# Mutational analysis of a minibinder against the Larkinella RNA polymerase alpha subunit

The target is the RNA polymerase alpha subunit from Larkinella, or possibly one domain of it.

Target sequence: MQEELNLDQLRQKILRVSGTELIKLQSFLECEIQRRKQILGEIPAITLDQIPLRVQTRTTFYSVVRRRKICDLAEVGQLTLSETLALLKPADLQSLKSLNQRSYNELITELGKLNIPHDYISLWDQKMIHPKSITGAHSISSSDSVNN

Starting binder sequence: MKKLTPEEFRAFFESFAERYGEAEDNGLPFPPMPIYDDDLPEEKQKALAEIEFDLLTAFWERRQ

Computed backbone of the complex, before any changes:
Amino acid sequence: MQEELNLDQLRQKILRVSGTELIKLQSFLECEIQRRKQILGEIPAITLDQIPLRVQTRTTFYSVVRRRKICDLAEVGQLTLSETLALLKPADLQSLKSLNQRSYNELITELGKLNIPHDYISLWDQKMIHPKSITGAHSISSSDSVNN
Amino acid sequence: MKKLTPEEFRAFFESFAERYGEAEDNGLPFPPMPIYDDDLPEEKQKALAEIEFDLLTAFWERRQ
């Protein structure tokens, strides 16, 4: 079984960039890692059952979470918020939005009350190269991101 | 939703799941999900929630 090709492709691209661009890439990665550590450190120590959601919102959200961790409905509710946010991908938020816009809006509102910005979960989808962030981070024109 | 029998509700969700799959396959706008948490007693909402969860789980498994 071959290893993931995106790491090999990234390495080949890195070997072609100038030293100046490489320094910029290093700075970008360090900033992004620090930003994610700050966000993770601010997540309240609560379970999903502790978020005040209507029955249908909770159910639809839990079905999306279960795609990432196979467990029954009660066990999904016992996951911590931090654990759940680390499991979710931007595509999962899009799936929730597509399934039930009311439920998506309610979840985003409740996460906002917990000081979790809605873009935390979608950060993976922006690829750190494209500067959609409000901070004005420098972009790197590459289609691939580094997987951790 | 107090007017729907359990059979009608299940059929309603199965129709939604079929239409959702077609929309995903063809890049079309997704249909709205049936809403059941307005005005229903919590016990009835939880019963419907179990049906929804089971149907969505089966839907995701078929499309993996």

All structures and effects on binding described here are computed predictions, not measurements.

1. The binder mutant F16Y/Y20F/E42Q is predicted to be unfavorable for binding relative to the starting design, which is kept. Y16 only grazes target L99, against which F16 rests, and F20 keeps L99 but loses target S98. Position 42 remains marginal. Weakened contact with S98 and L99 may outweigh the gains elsewhere, which include a salt bridge from binder E24 to target R67.

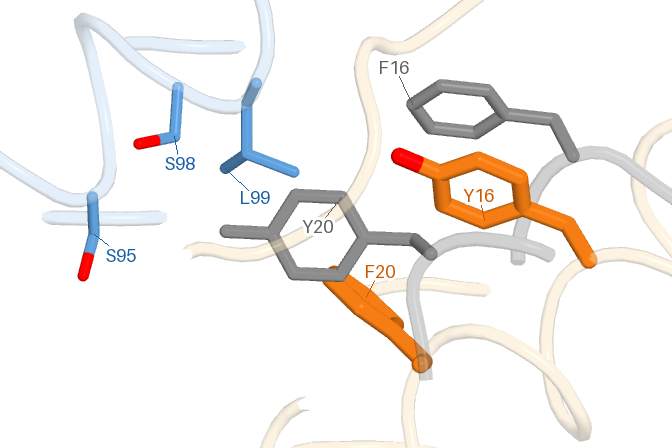
Y20F and F16Y beside target S95, S98 and L99, with old side chains in gray, new ones in orange and target residues in blue. Each close-up shows one of several predicted models, with close polar atoms joined by dashes; the text follows the consensus of the predictions, so the two can differ.

2. The P34S/Q45F/E52L mutant looks like a far worse binder than the starting design in the prediction, and cannot be placed reliably. Originally, the P34 backbone hydrogen-bonds to target Q56, Q45 lies against target V55, and E52 hydrogen-bonds to target T60. A leucine side chain cannot make that last bond, which is one possible cause.

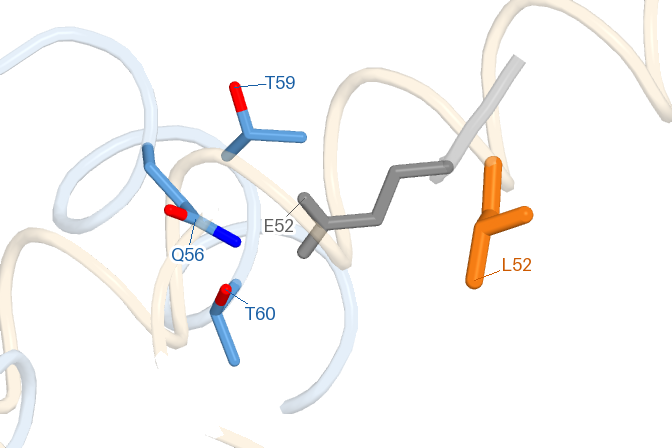
E52L, laid onto the earlier design's pose, with target Q56, T59 and T60.

3. A49Y with E52R pushes predicted binding sharply downward, leaving no dependable model of the complex. Binder A49 and E52 both sit against target T59, so a bulky ring and a long cationic side chain may crowd a closely fitted patch.

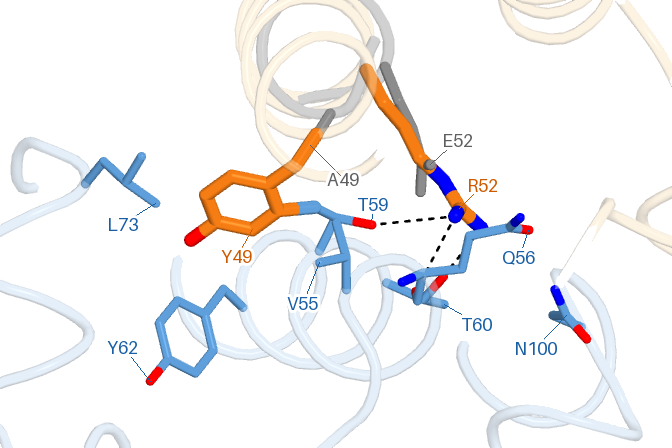
E52R and A49Y near target Q56, T59 and T60.

4. F53L/T57A/W60D appears highly detrimental to predicted binding, and the binder's position becomes uncertain. In the starting design, F53 nestles among target Y62, S63, R66 and L73, T57 meets R66, and W60 covers R67 and L99. Shrinking all three probably strips much of the packing surface from the binder's second helix.

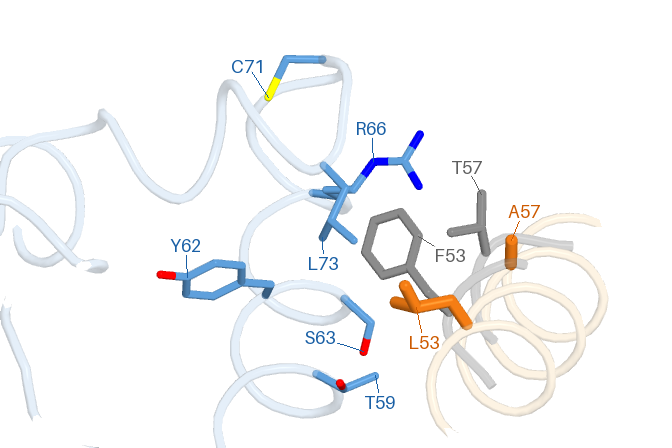
F53L and T57A with target Y62, S63, R66 and L73.

5. P34E/A49K/E52A is classed as strongly affinity-reducing in the prediction, which yields no trustworthy arrangement. Alanine cannot reproduce the hydrogen bond from binder E52 to target T60, and lysine may be too large for the place A49 occupies against target T59. Losing proline could also loosen the loop that meets target Q56.

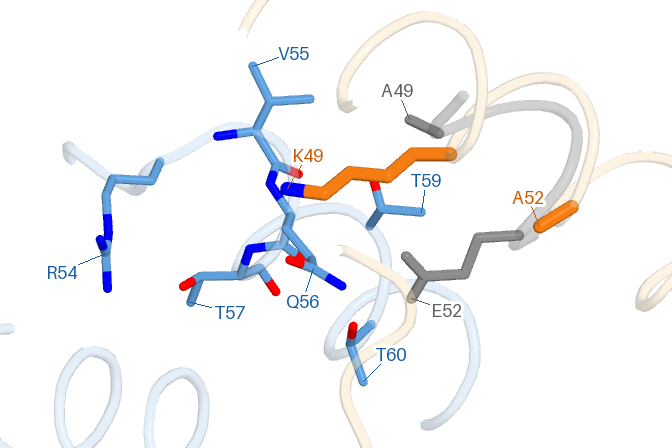
A49K and E52A, laid onto the earlier design's pose, with target V55, Q56, T59 and T60.

6. F13Y with D38A is predicted to be very unfavorable for binding, and the docking is unresolved. F13 has no persistent target contact, whereas the loop residue D38 forms salt bridges with target R54 and R102. Removing the negative charge beside these arginines is the likelier cause.

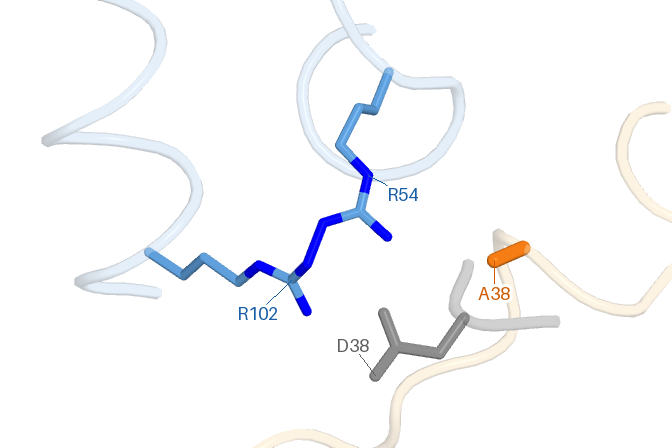
D38A with target R54 and R102.

7. The modelled Y20D/F53Y/E61M mutant looks like a worse binder than the starting design. Y53 retains the contacts of phenylalanine and adds a hydrogen bond to the backbone of target C71. However, D20 gives up target S98 and L99, M61 forfeits the salt bridge to target R66, and binder F16 leaves L99. These losses could mask a benefit from Y53.

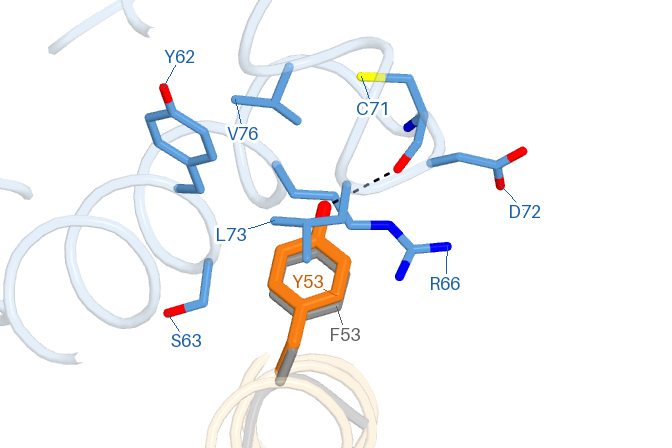
F53Y among target Y62, S63, R66, C71 and L73.

8. W60F with E61D pushes predicted binding sharply upward, and both mutations are carried forward in the best design so far. Where W60 spans target R67 and L99, the smaller F60 settles against S63, V64 and R67 of the target helix. D61 preserves the salt bridge to target R66, and binder Y20 gains a hydrogen bond to target S98. The smaller ring plausibly lets the binder seat better, although neither mutation is tested alone.

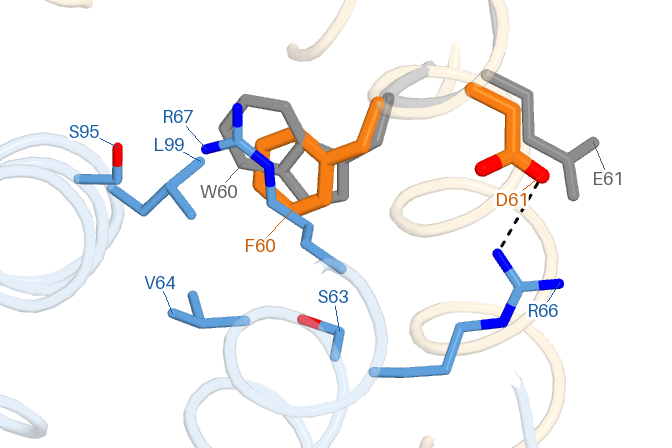
W60F and E61D with target S63, V64, R66, R67 and L99.

9. F53M with L56A appears severely detrimental to predicted binding compared with mutant 8, and no credible complex emerges. Flexible methionine replaces the flat ring beside target Y62 and L73, while alanine shortens the side chain resting on target S63. Together they probably hollow out the center of the interface.

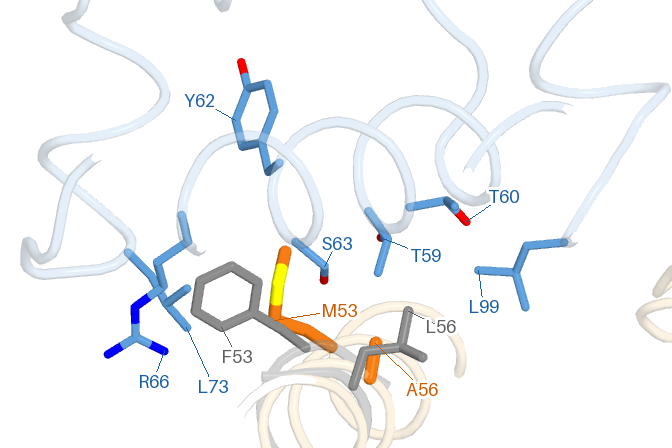
F53M and L56A with target Y62, S63, R66 and L73.

10. The prediction marks L48I with T57N as strongly affinity-reducing. Position 48 makes no lasting target contact with either side chain. T57 touches target S63 and R66, but N57 reaches only R66, and the hydrogen bond from binder Y20 to target S98 disappears. These modest changes may explain only part of so large a decline.

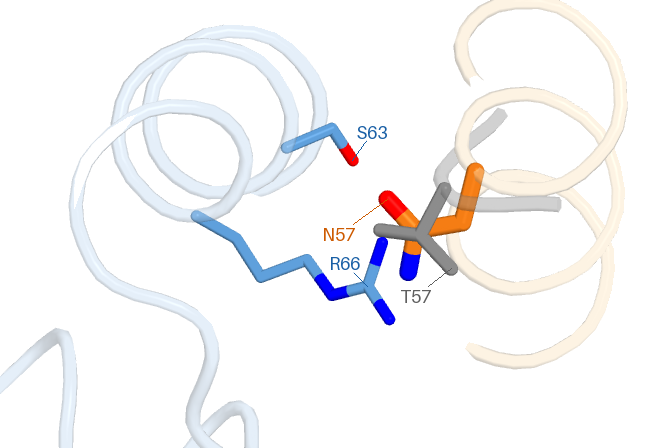
T57N with target S63 and R66.

11. I35T/E50R/T57N is expected to be very unfavorable for binding. Position 35 stays at the fringe of the interface, and R50 merely brushes target L73. N57 again lacks the contact with target S63, and binder Y20 again loses its hydrogen bond. Replacing an acid with arginine may also be costly near this arginine-rich target surface.

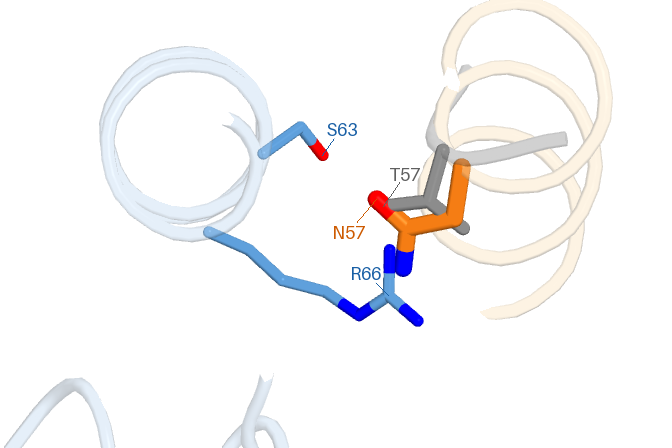
T57N beside target S63 and R66.

12. As modelled, the F30Y/E50R/T57N mutant looks like a far worse binder than the best design so far. R50 and N57 behave as in mutant 11, while Y30 extends its contact from target S98 to L99 as well. Meanwhile, binder F16 leaves L99 and binder Y20 loses S98 entirely, suggesting that the loop's gain does not compensate for a loosened first helix.

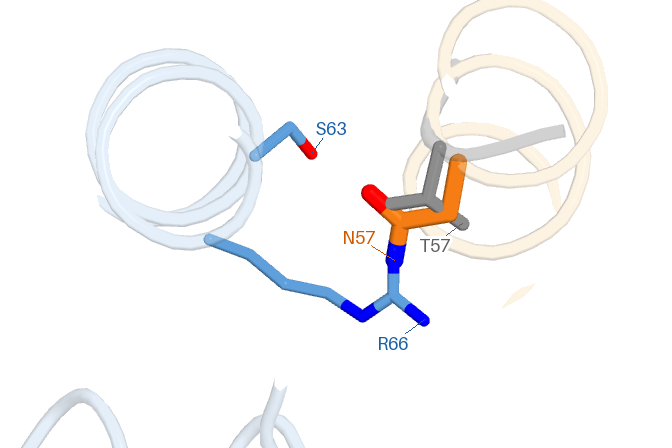
T57N and the target residues S63 and R66.

13. Y20F/I35V/D61S drives predicted binding steeply downward. F20 lacks the hydroxyl that bonds to target S98, and neutral S61 cannot form the salt bridge to target R66. Position 35 remains peripheral. Binder E24 gains a salt bridge to target R67, but, as in mutant 1, this seems insufficient to offset the losses.

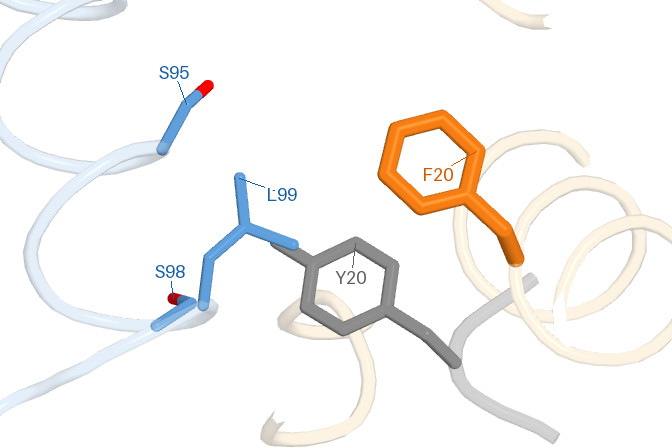
Y20F with target S95, S98 and L99.

14. I35T with T57N appears highly detrimental to computed binding. T35 engages target Q56 more fully than isoleucine does, but N57 keeps only target R66, and the bond between binder Y20 and target S98 is again absent. That distant loss may reflect a subtle shift in how the binder sits.

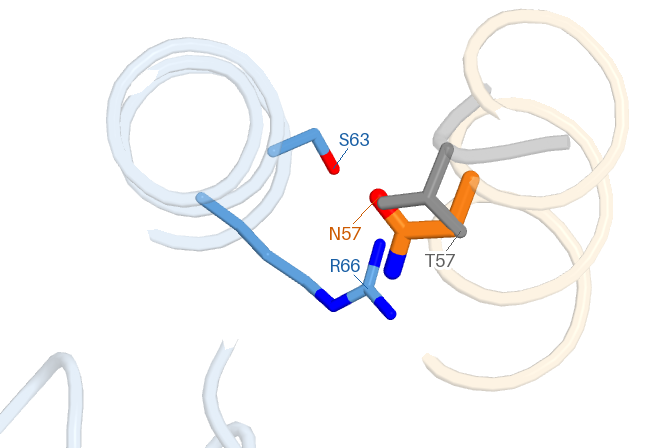
T57N next to target S63 and R66.

15. M33Q with T57H is predicted to be strongly affinity-reducing, with no well-defined binding position. M33 normally lies against target L99 and N100, and T57 against target S63 and R66. Polar glutamine may suit the leucine poorly, and histidine may crowd the target helix, but their effects cannot be separated.

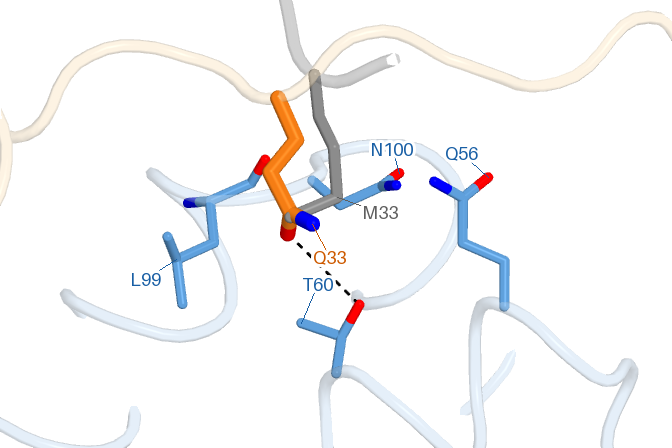
M33Q with target Q56, T60, L99 and N100.

16. Y36T/E52I/F53L is computed to be very unfavorable for binding. The original residues engage target Q56, T59 and T60, and the patch around Y62. The mutant moves elsewhere, with I52 against target I33, L53 against target L7, and T36 scarcely engaged. This relocation probably reflects lost complementarity at the original site.

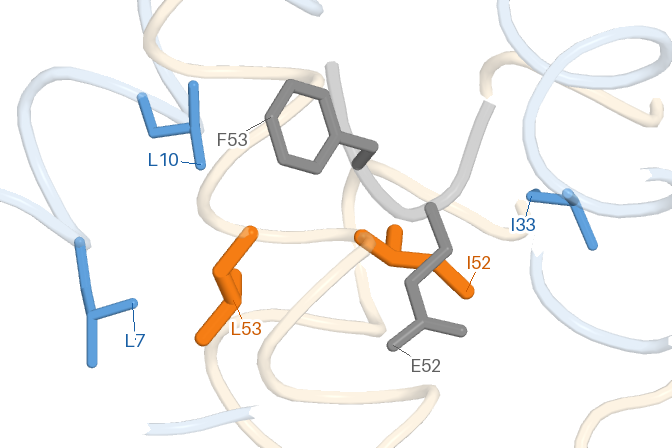
F53L and E52I, with the old binder laid onto the mutant's pose, near target L7, L10 and I33.

17. The F30L/M33L/D37S mutant looks like a much worse binder than mutant 8 in the prediction, and it also docks differently. L30 meets target L7 rather than S98, and L33 loses the contacts of methionine with target L99 and N100. Position 37 has no stable contact before or after, so the leucine substitutions are the more likely cause.

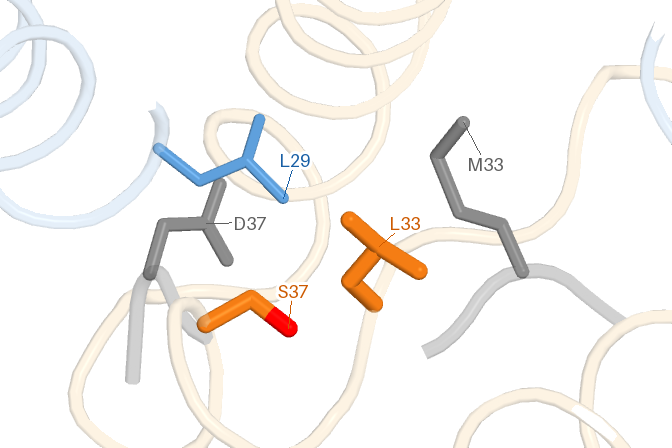
M33L and D37S, with the old binder laid onto the mutant's pose, near target L29.

18. K46W with D61K pushes predicted binding far downward and leaves the binder's placement in doubt. K46 only skims target V55, whereas D61 pairs with target R66. Lysine at position 61 would be expected to turn that attraction into repulsion, though the bulky tryptophan may contribute too.

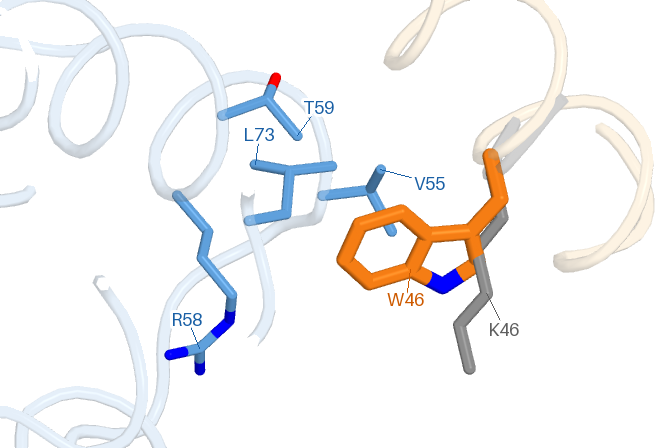
K46W with target V55, R58, T59 and L73.

19. A17V/F30Y/T57N appears beneficial to predicted binding relative to mutant 8, and all three mutations are retained. Like alanine, V17 has no sustained target contact. Y30 stays on target S98, and N57 on target R66. Unlike the earlier N57 mutants, this one preserves the hydrogen bond from binder Y20 to target S98. It differs from mutant 12 only in having V17 and keeping E50, so valine may help position the first helix, but the mutated residues' own contacts do not explain the improvement.

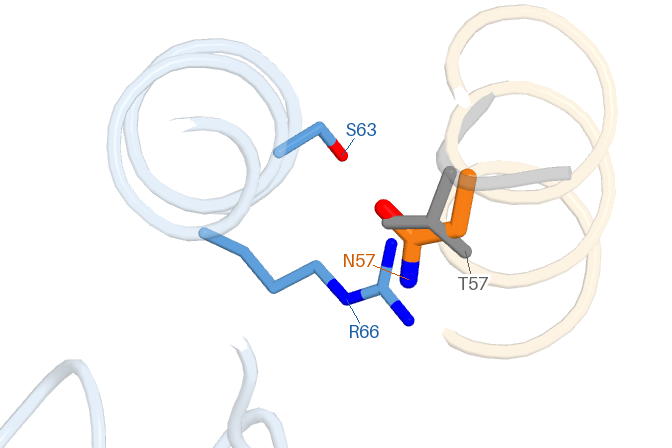
T57N alongside target S63 and R66.

The best design overall is mutant 19, which carries A17V, F30Y, T57N, W60F and E61D. Its interface is modelled with confidence, and it is predicted to bind far better than the starting design.

Final binder sequence: MKKLTPEEFRAFFESFVERYGEAEDNGLPYPPMPIYDDDLPEEKQKALAEIEFDLLNAFFDRRQ

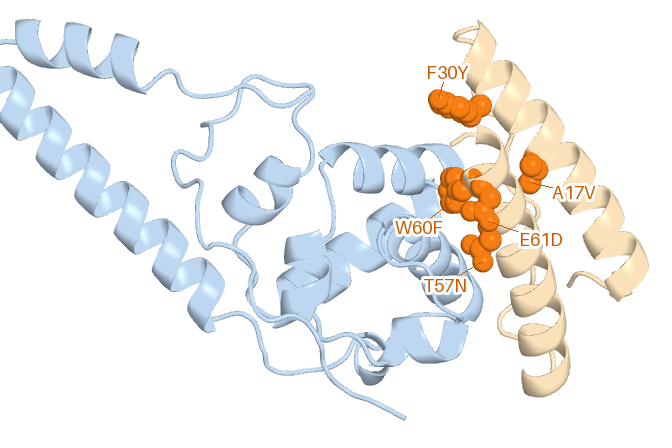
The final complex, with the target in pale blue, the binder in pale orange and side chains that differ from the start as orange spheres.

Because every mutant combines several mutations, the preferences of individual positions are inferences. The predictions favor a second binder helix fitted closely to the target surface from V55 to R67. This calls for a small residue at position 49, glutamate at 52 to hydrogen-bond with target T60, an aromatic ring at 53 beside target Y62 and L73, and leucine at 56. Phenylalanine at 60, combined with aspartate at 61 opposite target R66, is preferred to tryptophan with glutamate.

Around target S98 and L99, the predictions favor binder F16, an aromatic residue at 30, methionine at 33, and tyrosine at 20 with its hydrogen bond intact. In the binder loop, they favor an acid at 38 facing target R54 and a backbone at 34 and 36 placed to bond with target Q56. They disfavor bulky or cationic residues at 49, loss of the acids at 38, 52 and 61, and trimming of the hydrophobic side chains at 53 and 56. Asparagine at 57 depends on context, and accompanies a predicted gain only in the design that has V17 and keeps binder Y20 bonded to target S98.